Designing a minibinder against a Clostridium LXG domain-containing protein

The target is an LXG domain-containing protein from Clostridium, possibly just one domain of it: MLPMMSTMISGQLEEDKDQYKNLLKAQSKSYVLNDEIVEGVIKVFSKQLDSICLYENQISKWHDEETLSTTLETNLSKSQVQLQELSKVITNILDLFDKLKNGTIEKVMGKSDLELGMEFFKK

The starting binder has 71 residues: PSIEEIAELMGSDLAGDREIGRHYILKILDKGDREVVERVKRELREVIESSSDPAVRDAAEFALRLAEEFL

Predicted structure:
């Protein structure tokens, strides 16, 4: 009986995999990243990484119960696997973005897939 | 941030805001005992009843169902 948390974890993993794929595609194109976009991306993904700890804490509390059903146990195990994948994807995104930030070639171009995708995180 | 502010983040047009709001609700629920969780649920019901923004109401309903899973 964990449809909301399981949905949140699965949805986040799928979304972040798509974001990573978009970043990899954009890596081969010329673009300009300003500090505001970089800071916003770091803030959002750092919060997601912190959230993984919160999900793990809750799963650990449920595992401490001795009467877990087989269905609940299976769902928790699936979510734990997804959280490990999510942690890796988030770390890959942050690492790739750090490399993009440290690549110092400024180029002026029209809107790119990366710029359009990063407007999603802009605040 | 208040529960109302969290619901507003979770109902935002900006995906980054929504992610931040989800982080904060998880943080409160993770640290909360029964009294905190019940207060959070009560405040979320108030947001559902008072907000004029359908996205914020839907986000508060989602958060309410999530809070029910923590207890």
């Amino acid at each position: 009986m964990l449809p909301m948390m399981s949905t949140m974890i699965s949805g986040q993993l799928e979304e972040d995999k798509d974001q990573y794929k978009n970043l990899l595609k954009a890596q081969s194109k010329s673009y300009v990243l300003n500090d505001e976009i970089v800071e916003g991306v770091i803030k959002v993904f750092s919060k997601q990484l912190d959230s993984i700890c919160l999900y793990e804490n809750q799963i650990s509390k449920w595992h401490d119960e001795e009467t877990l059903s087989t269905t609940l146990e299976t769902n928790l195990s699936k979510s734990q696997v997804q959280l490990q994948e999510l942690s890796k994807v988030i770390t890959n995104i942050l690492d790739l973005f750090d490399k993009l930030k440290n690549g110092t070639i400024e180029k002026v171009m029209g809107k790119s897939d990366l710029e359009l995708g990063m407007e999603f995180f802009k605040k | 941030p208040s529960i109302e502010e969290i619901a507003e983040l979770m109902g935002s047009d900006l995906a980054g805001d929504r992610e931040i709001g989800r982080h904060y609700i998880l943080k409160i629920l993770d640290k909360g005992d029964r009294e905190v969780v019940e207060r959070v649920k009560r405040e979320l019901r108030e947001v559902i009843e008072s907000s004029s923004d359908p996205a914020v109401r839907d986000a508060a309903e989602f958060a309410l169902r999530l809070a029910e899973e923590f207890l």

The site is mostly helical. Binder helix 2 lies against target Met8, Gln12 and Glu15 and along the stretch from Lys43 to Lys61, which mixes polar side chains with Leu54 and Tyr55. Binder helix 4 covers the target's methionine-rich N-terminus and reaches its Gln58. All structures and binding changes here are a computational model's predictions, not experimental observations. Each design is compared with its parent, the best design up to that point.

The first design changes binder Asp30 to Val, and the model finds it far more likely to bind. In helix 2, Asp30 rests against target Leu54 and makes a backbone hydrogen bond to target Lys61. Valine keeps both and adds target Gln58, while binder Leu26 and Lys27 pick up target Ser51 and Leu54, respectively. A carboxylate is costly to shield from water, so taking it away from a leucine plausibly explains the gain. Val30 is carried forward.

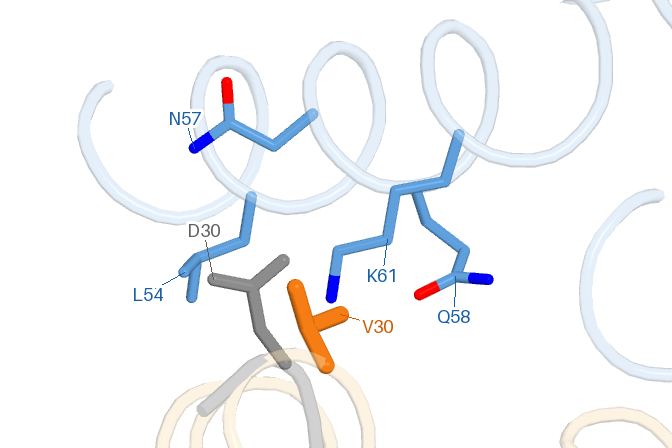
Binder Asp30 to Val, with the old side chain in gray, the new one in orange, and target Leu54, Asn57, Gln58 and Lys61 in blue. Each close-up shows one of several predicted models, with close polar atoms joined by dashes; the text follows the consensus of the predictions, so the two can differ.

Next door, binder Lys31 to Glu makes binding more likely, by the model. Either side chain only grazes target Leu54, so the contacts do not explain why the charge reversal helps. Glu31 joins the parent.

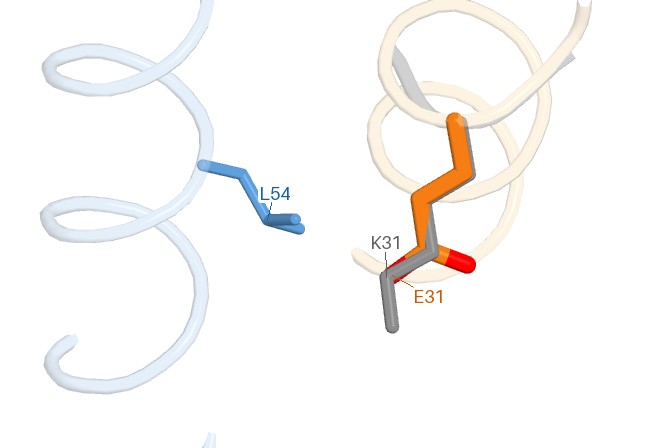
Binder Lys31 to Glu, shown with target Leu54.

With binder Phe70 to Tyr, predicted binding becomes far less likely. Both rings sit against target Gln58 from the end of helix 4, but binder Val30 loses that same glutamine and binder Leu66 loses target Met5. The added hydroxyl may be hard to accommodate without shifting the neighbors. Phe70 stays.

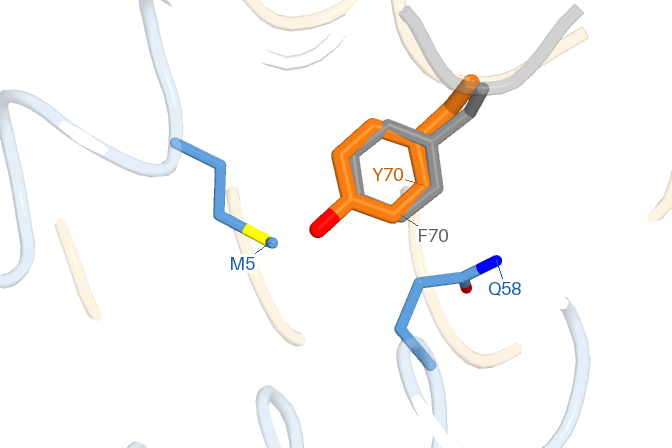
Binder Phe70 to Tyr, shown with target Met5 and Gln58.

Changing binder Arg65 to Lys leaves the modelled chance of binding about the same. Each lies against target Met4 from helix 4, which suggests that either long, positively charged side chain can supply the contact. The parent keeps Arg65.

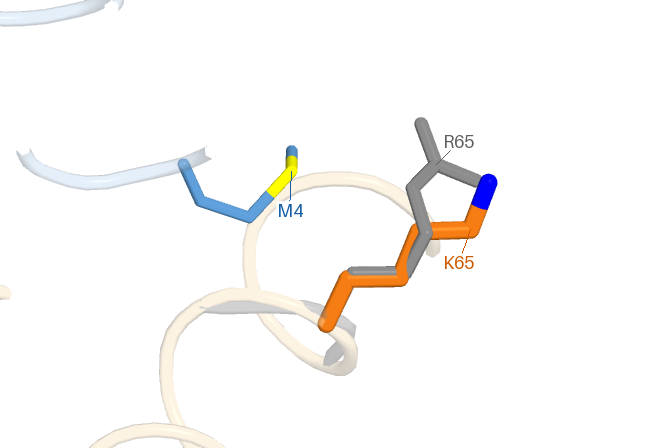
Binder Arg65 to Lys, beside target Met4.

Binder Glu69 to Val gives a design that is much less likely to bind, according to the model. The helix 4 glutamate touches target Leu2, Pro3 and Met4 and hydrogen bonds to the backbone of target Met4 and Met5. Valine cannot make those bonds and instead touches target Met1 and Trp62. Binder Leu66 also loses target Met5, and gains elsewhere, such as a hydrogen bond from binder Arg22 to target Gln12, do not compensate. The carboxylate probably caps the exposed backbone amides at the start of the target helix. Glu69 is retained.

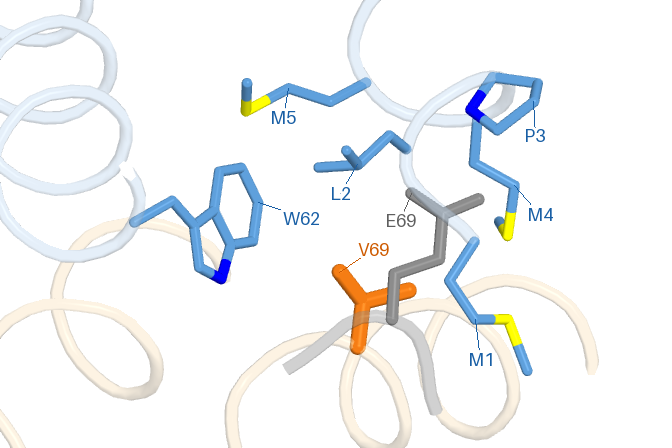
Binder Glu69 to Val, with target Met1 through Met5 and Trp62.

The model also rates binder Phe70 to Ala as far less likely to bind. Where phenylalanine meets target Gln58, alanine has no lasting contact. Binder Leu66 and Glu69 lose their hold on target Met5, and binder Arg22 loses target Met8. Taken with the tyrosine result, this suggests a spot that needs bulk without a polar tip, perhaps to seat helix 4. The parent is unchanged.

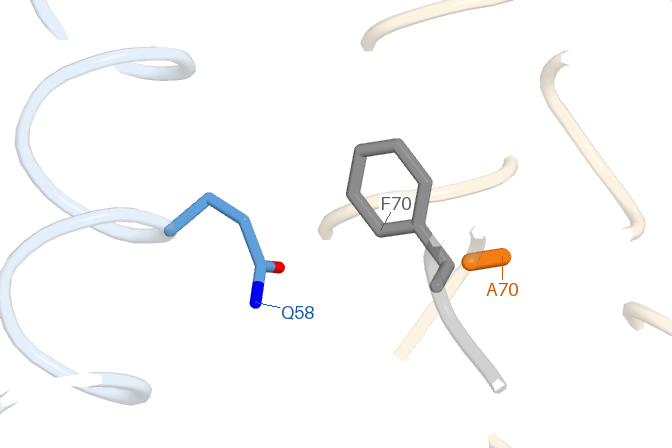
Binder Phe70 to Ala, shown with target Gln58.

The next design combines binder His23 to Glu with Leu66 to Ile, and its computed likelihood of binding falls sharply. In the parent, His23 on helix 2 lies against target Lys47 and Asp50 and hydrogen bonds to target Ser51, while Leu66 on helix 4 nestles among target Met4, Met5 and Met8. The model cannot place the mutant reliably, so there are no new contacts to read. An acid near target Asp50 or a beta-branched residue among the methionines could hurt, but this pair cannot separate them. Neither is kept.

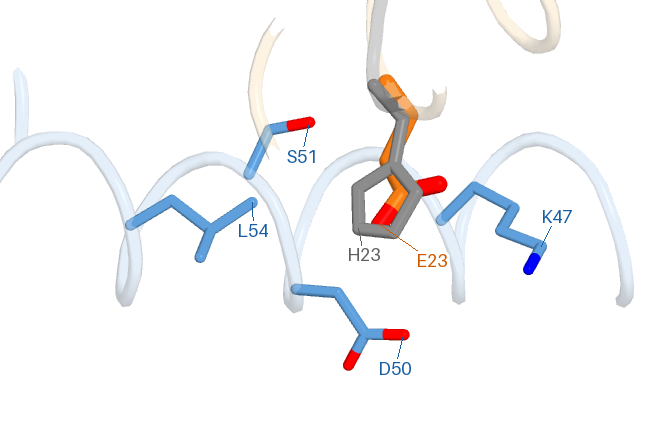
Binder His23 to Glu, with target Lys47, Asp50, Ser51 and Leu54.

Pairing binder His23 to Tyr with Val30 to Lys likewise makes binding far less likely in the model. Tyrosine keeps target Lys47 and Asp50 and adds Leu54, but lacks the hydrogen bond to target Ser51. Lysine keeps valine's contacts with target Leu54 and Gln58 and adds Asn57, while binder Lys27 loses target Leu54. The missing hydrogen bond, crowding, or a charge returning to position 30 could each contribute, so neither mutation can be blamed alone. Both are dropped.

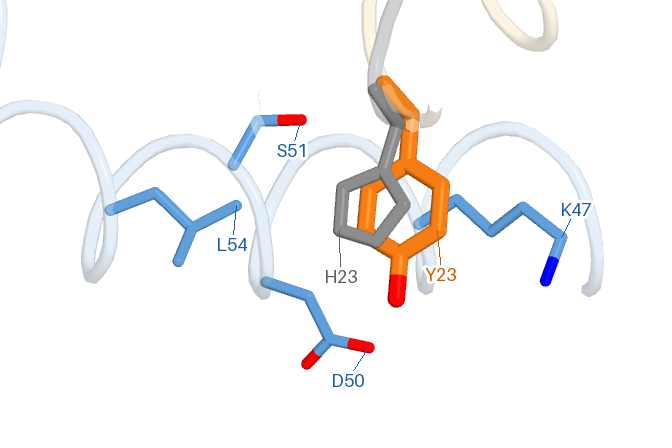
Binder His23 to Tyr, with target Lys47, Asp50, Ser51 and Leu54.

After binder Lys27 to Leu, the design is predicted to be much less likely to bind. This helix 2 position touches target Leu54 with either side chain, and binder Phe70 even gains target Met5. The contacts leave the drop unexplained, but it cautions against assuming that a leucine on the target calls for a leucine opposite. Lys27 remains.

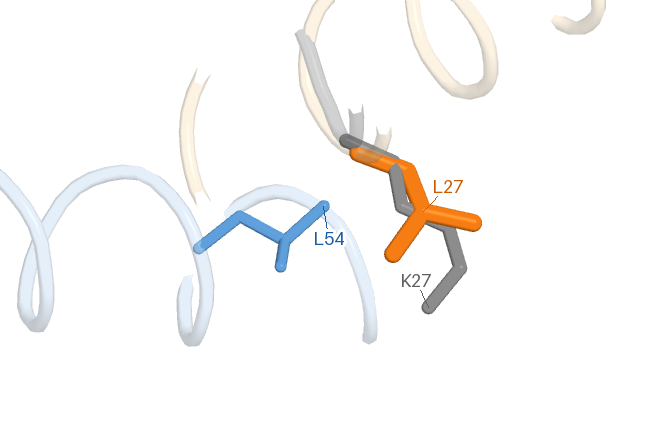
Binder Lys27 to Leu, beside target Leu54.

Binder Glu19 to Ser together with Glu68 to Asp is more likely to bind, by the model. Glu19 on helix 2 hydrogen bonds to target Gln12 and touches target Val44, but sits near the like charge of target Glu15. Serine keeps the Gln12 bond and gains one to target Gln48. Nearby, binder Arg18 forms a salt bridge with target Glu15, binder Arg22 bonds to target Gln12, and binder Ile20 reaches target Lys47. Position 68, on helix 4, has no consistent target contact either way. Relief of repulsion at position 19 is an appealing explanation, although neither mutation is tested alone. Both pass into the parent.

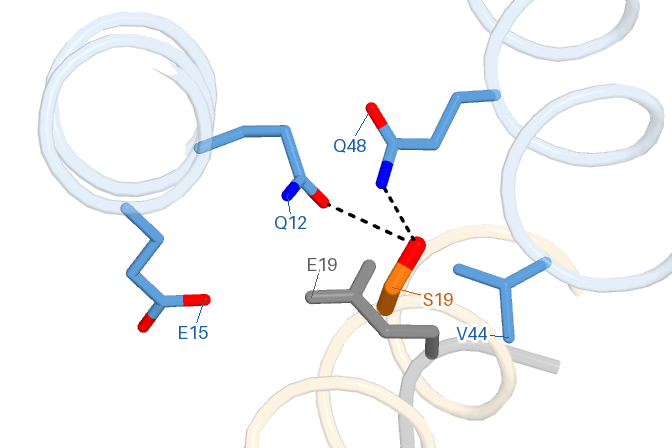
Binder Glu19 to Ser, with target Gln12, Glu15, Val44 and Gln48.

Binder Leu14 to Met makes no real difference to the predicted chance of binding. This loop residue brushes target Phe121 as leucine and target Lys122 as methionine, so it appears peripheral. Binder Ile20 loses target Lys47 at no evident cost, and Leu14 stays.

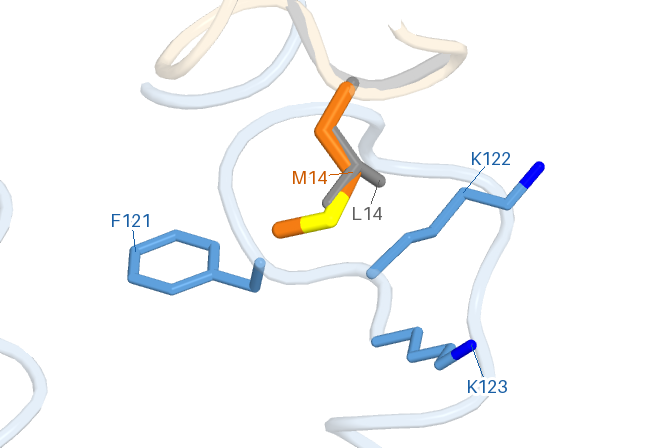
Binder Leu14 to Met, with target Phe121, Lys122 and Lys123.

In helix 4, binder Phe62 to Trp lowers the modelled likelihood of binding. Phenylalanine fits against target Met4, Thr7 and Met8, whereas tryptophan keeps only the methionines. Helix 2 is affected too, losing contacts that include the salt bridge from binder Arg18 to target Glu15. The larger ring may alter how the whole binder sits. Phe62 is kept.

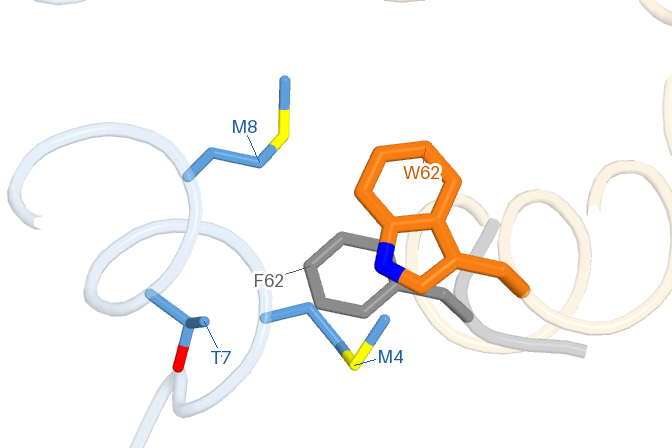
Binder Phe62 to Trp, with target Met4, Thr7 and Met8.

Mutating binder Arg18 to Glu leaves the design less likely to bind, the model says. The salt bridge from helix 2 to target Glu15 becomes a close approach of like charges. The glutamate does pair with target Lys123, but binder Ser19, Ile20 and Leu26 all lose some packing. As at position 19, an acid near target Glu15 seems unwelcome. The parent retains Arg18.

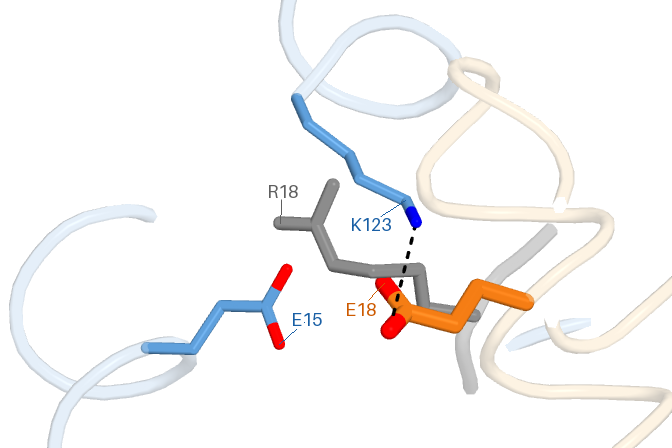
Binder Arg18 to Glu, with target Glu15 and Lys123.

On its own, binder His23 to Glu is computed to make binding less likely. Glutamate still touches target Lys47, but gives up the contact with target Asp50 and the hydrogen bonds to target Ser51 and the Lys47 backbone. Histidine probably suits this spot because its compact ring can both pack and donate hydrogen bonds. The drop is smaller than when Leu66 to Ile comes along, though the parents differ, so the cost of that isoleucine remains uncertain. His23 stays.

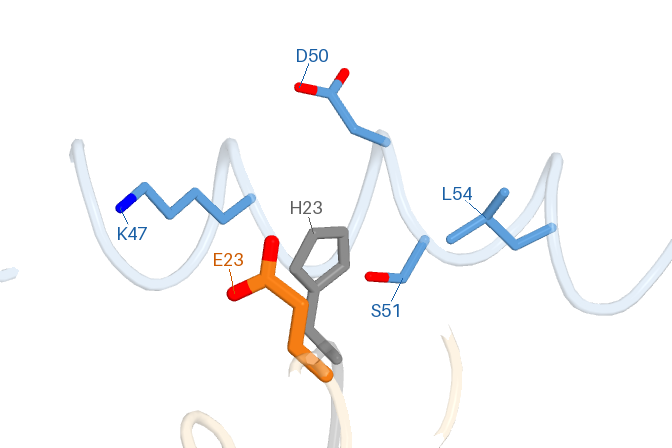
Binder His23 to Glu, shown with target Lys47, Asp50, Ser51 and Leu54.

With binder Val30 to Ser, the model sees binding as about equally likely. Serine retains the backbone hydrogen bond to target Lys61 but no longer packs against target Leu54 or Gln58. Since that packing appears dispensable, the large gain from Asp30 to Val probably owes more to removing aspartate than to adding a hydrophobic group. Val30 remains in the parent.

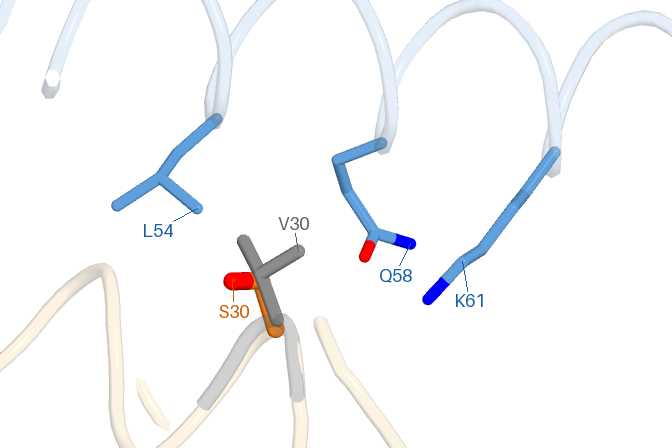
Binder Val30 to Ser, with target Leu54, Gln58 and Lys61.

Binder Ala15 to Gln plus Ile20 to Asp, both in helix 2, comes out about as likely to bind as the parent in the prediction. Alanine only skims the target, while glutamine lies against target Glu15 and Phe120. Isoleucine spans target Lys43, Val44 and Lys47, whereas aspartate concentrates on Lys47 and forms a salt bridge with it. Binder Tyr24 also gains a hydrogen bond to that lysine. The new contacts may offset the lost packing, or both mutations may be neutral. Neither is carried forward.

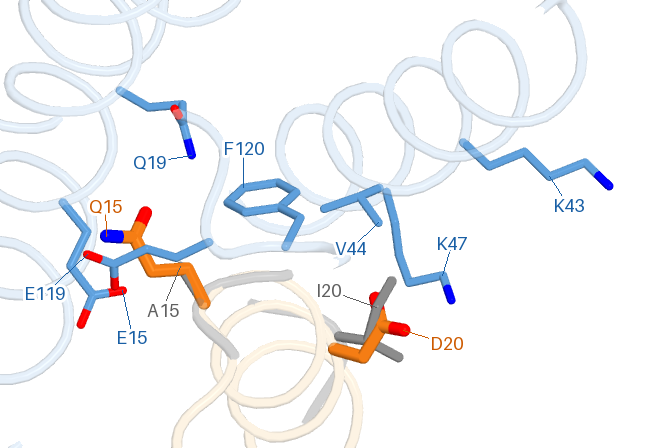
Binder Ala15 to Gln and Ile20 to Asp, with target Glu15, Gln19, Lys43, Val44, Lys47, Glu119 and Phe120.

The best design overall carries Glu19 to Ser, Asp30 to Val, Lys31 to Glu and Glu68 to Asp. By the model it is far more likely to bind than the start, and its interface is predicted with confidence.

Its sequence is: PSIEEIAELMGSDLAGDRSIGRHYILKILVEGDREVVERVKRELREVIESSSDPAVRDAAEFALRLADEFL

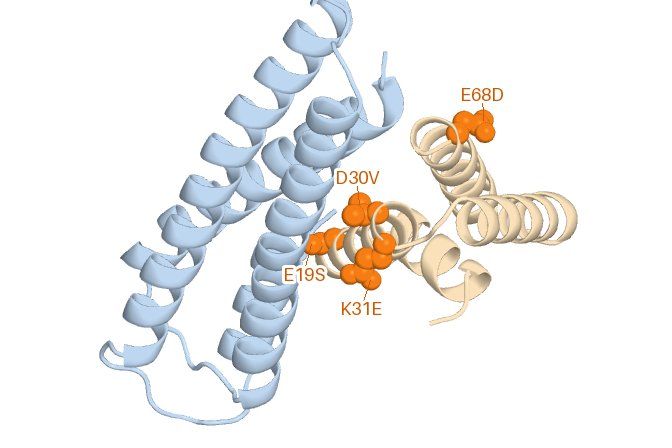
The final complex, with the target in pale blue, the binder in pale orange, and the side chains that differ from the start as orange spheres.

On binder helix 4, the predictions favor nonpolar cover for target Met4, Met5 and Met8, supplied here by Phe62 and Leu66, with Glu69 bonding to the target backbone and Phe70 against target Gln58. Fit matters: tryptophan at 62, valine at 69, and tyrosine or alanine at 70 are all disfavored, while position 65 accepts arginine or lysine.

On binder helix 2, they favor a positive charge at 18 facing target Glu15, which binder Arg22 also pairs with, and histidine at 23 for its hydrogen bonds. A small neutral hydrogen-bonding residue at 19 looks useful, though it is tested only alongside Asp68. Binder Leu26 spans target Met8, Leu54 and Tyr55 but is never varied. Lysine is preferred to leucine at 27, and glutamate to lysine at 31, for reasons the contacts do not show, and valine or serine serves at 30. Acidic residues need judging by location: the predictions tolerate one at 20 alongside binder Gln15, but argue against them at 18, 23, 30 and probably 19.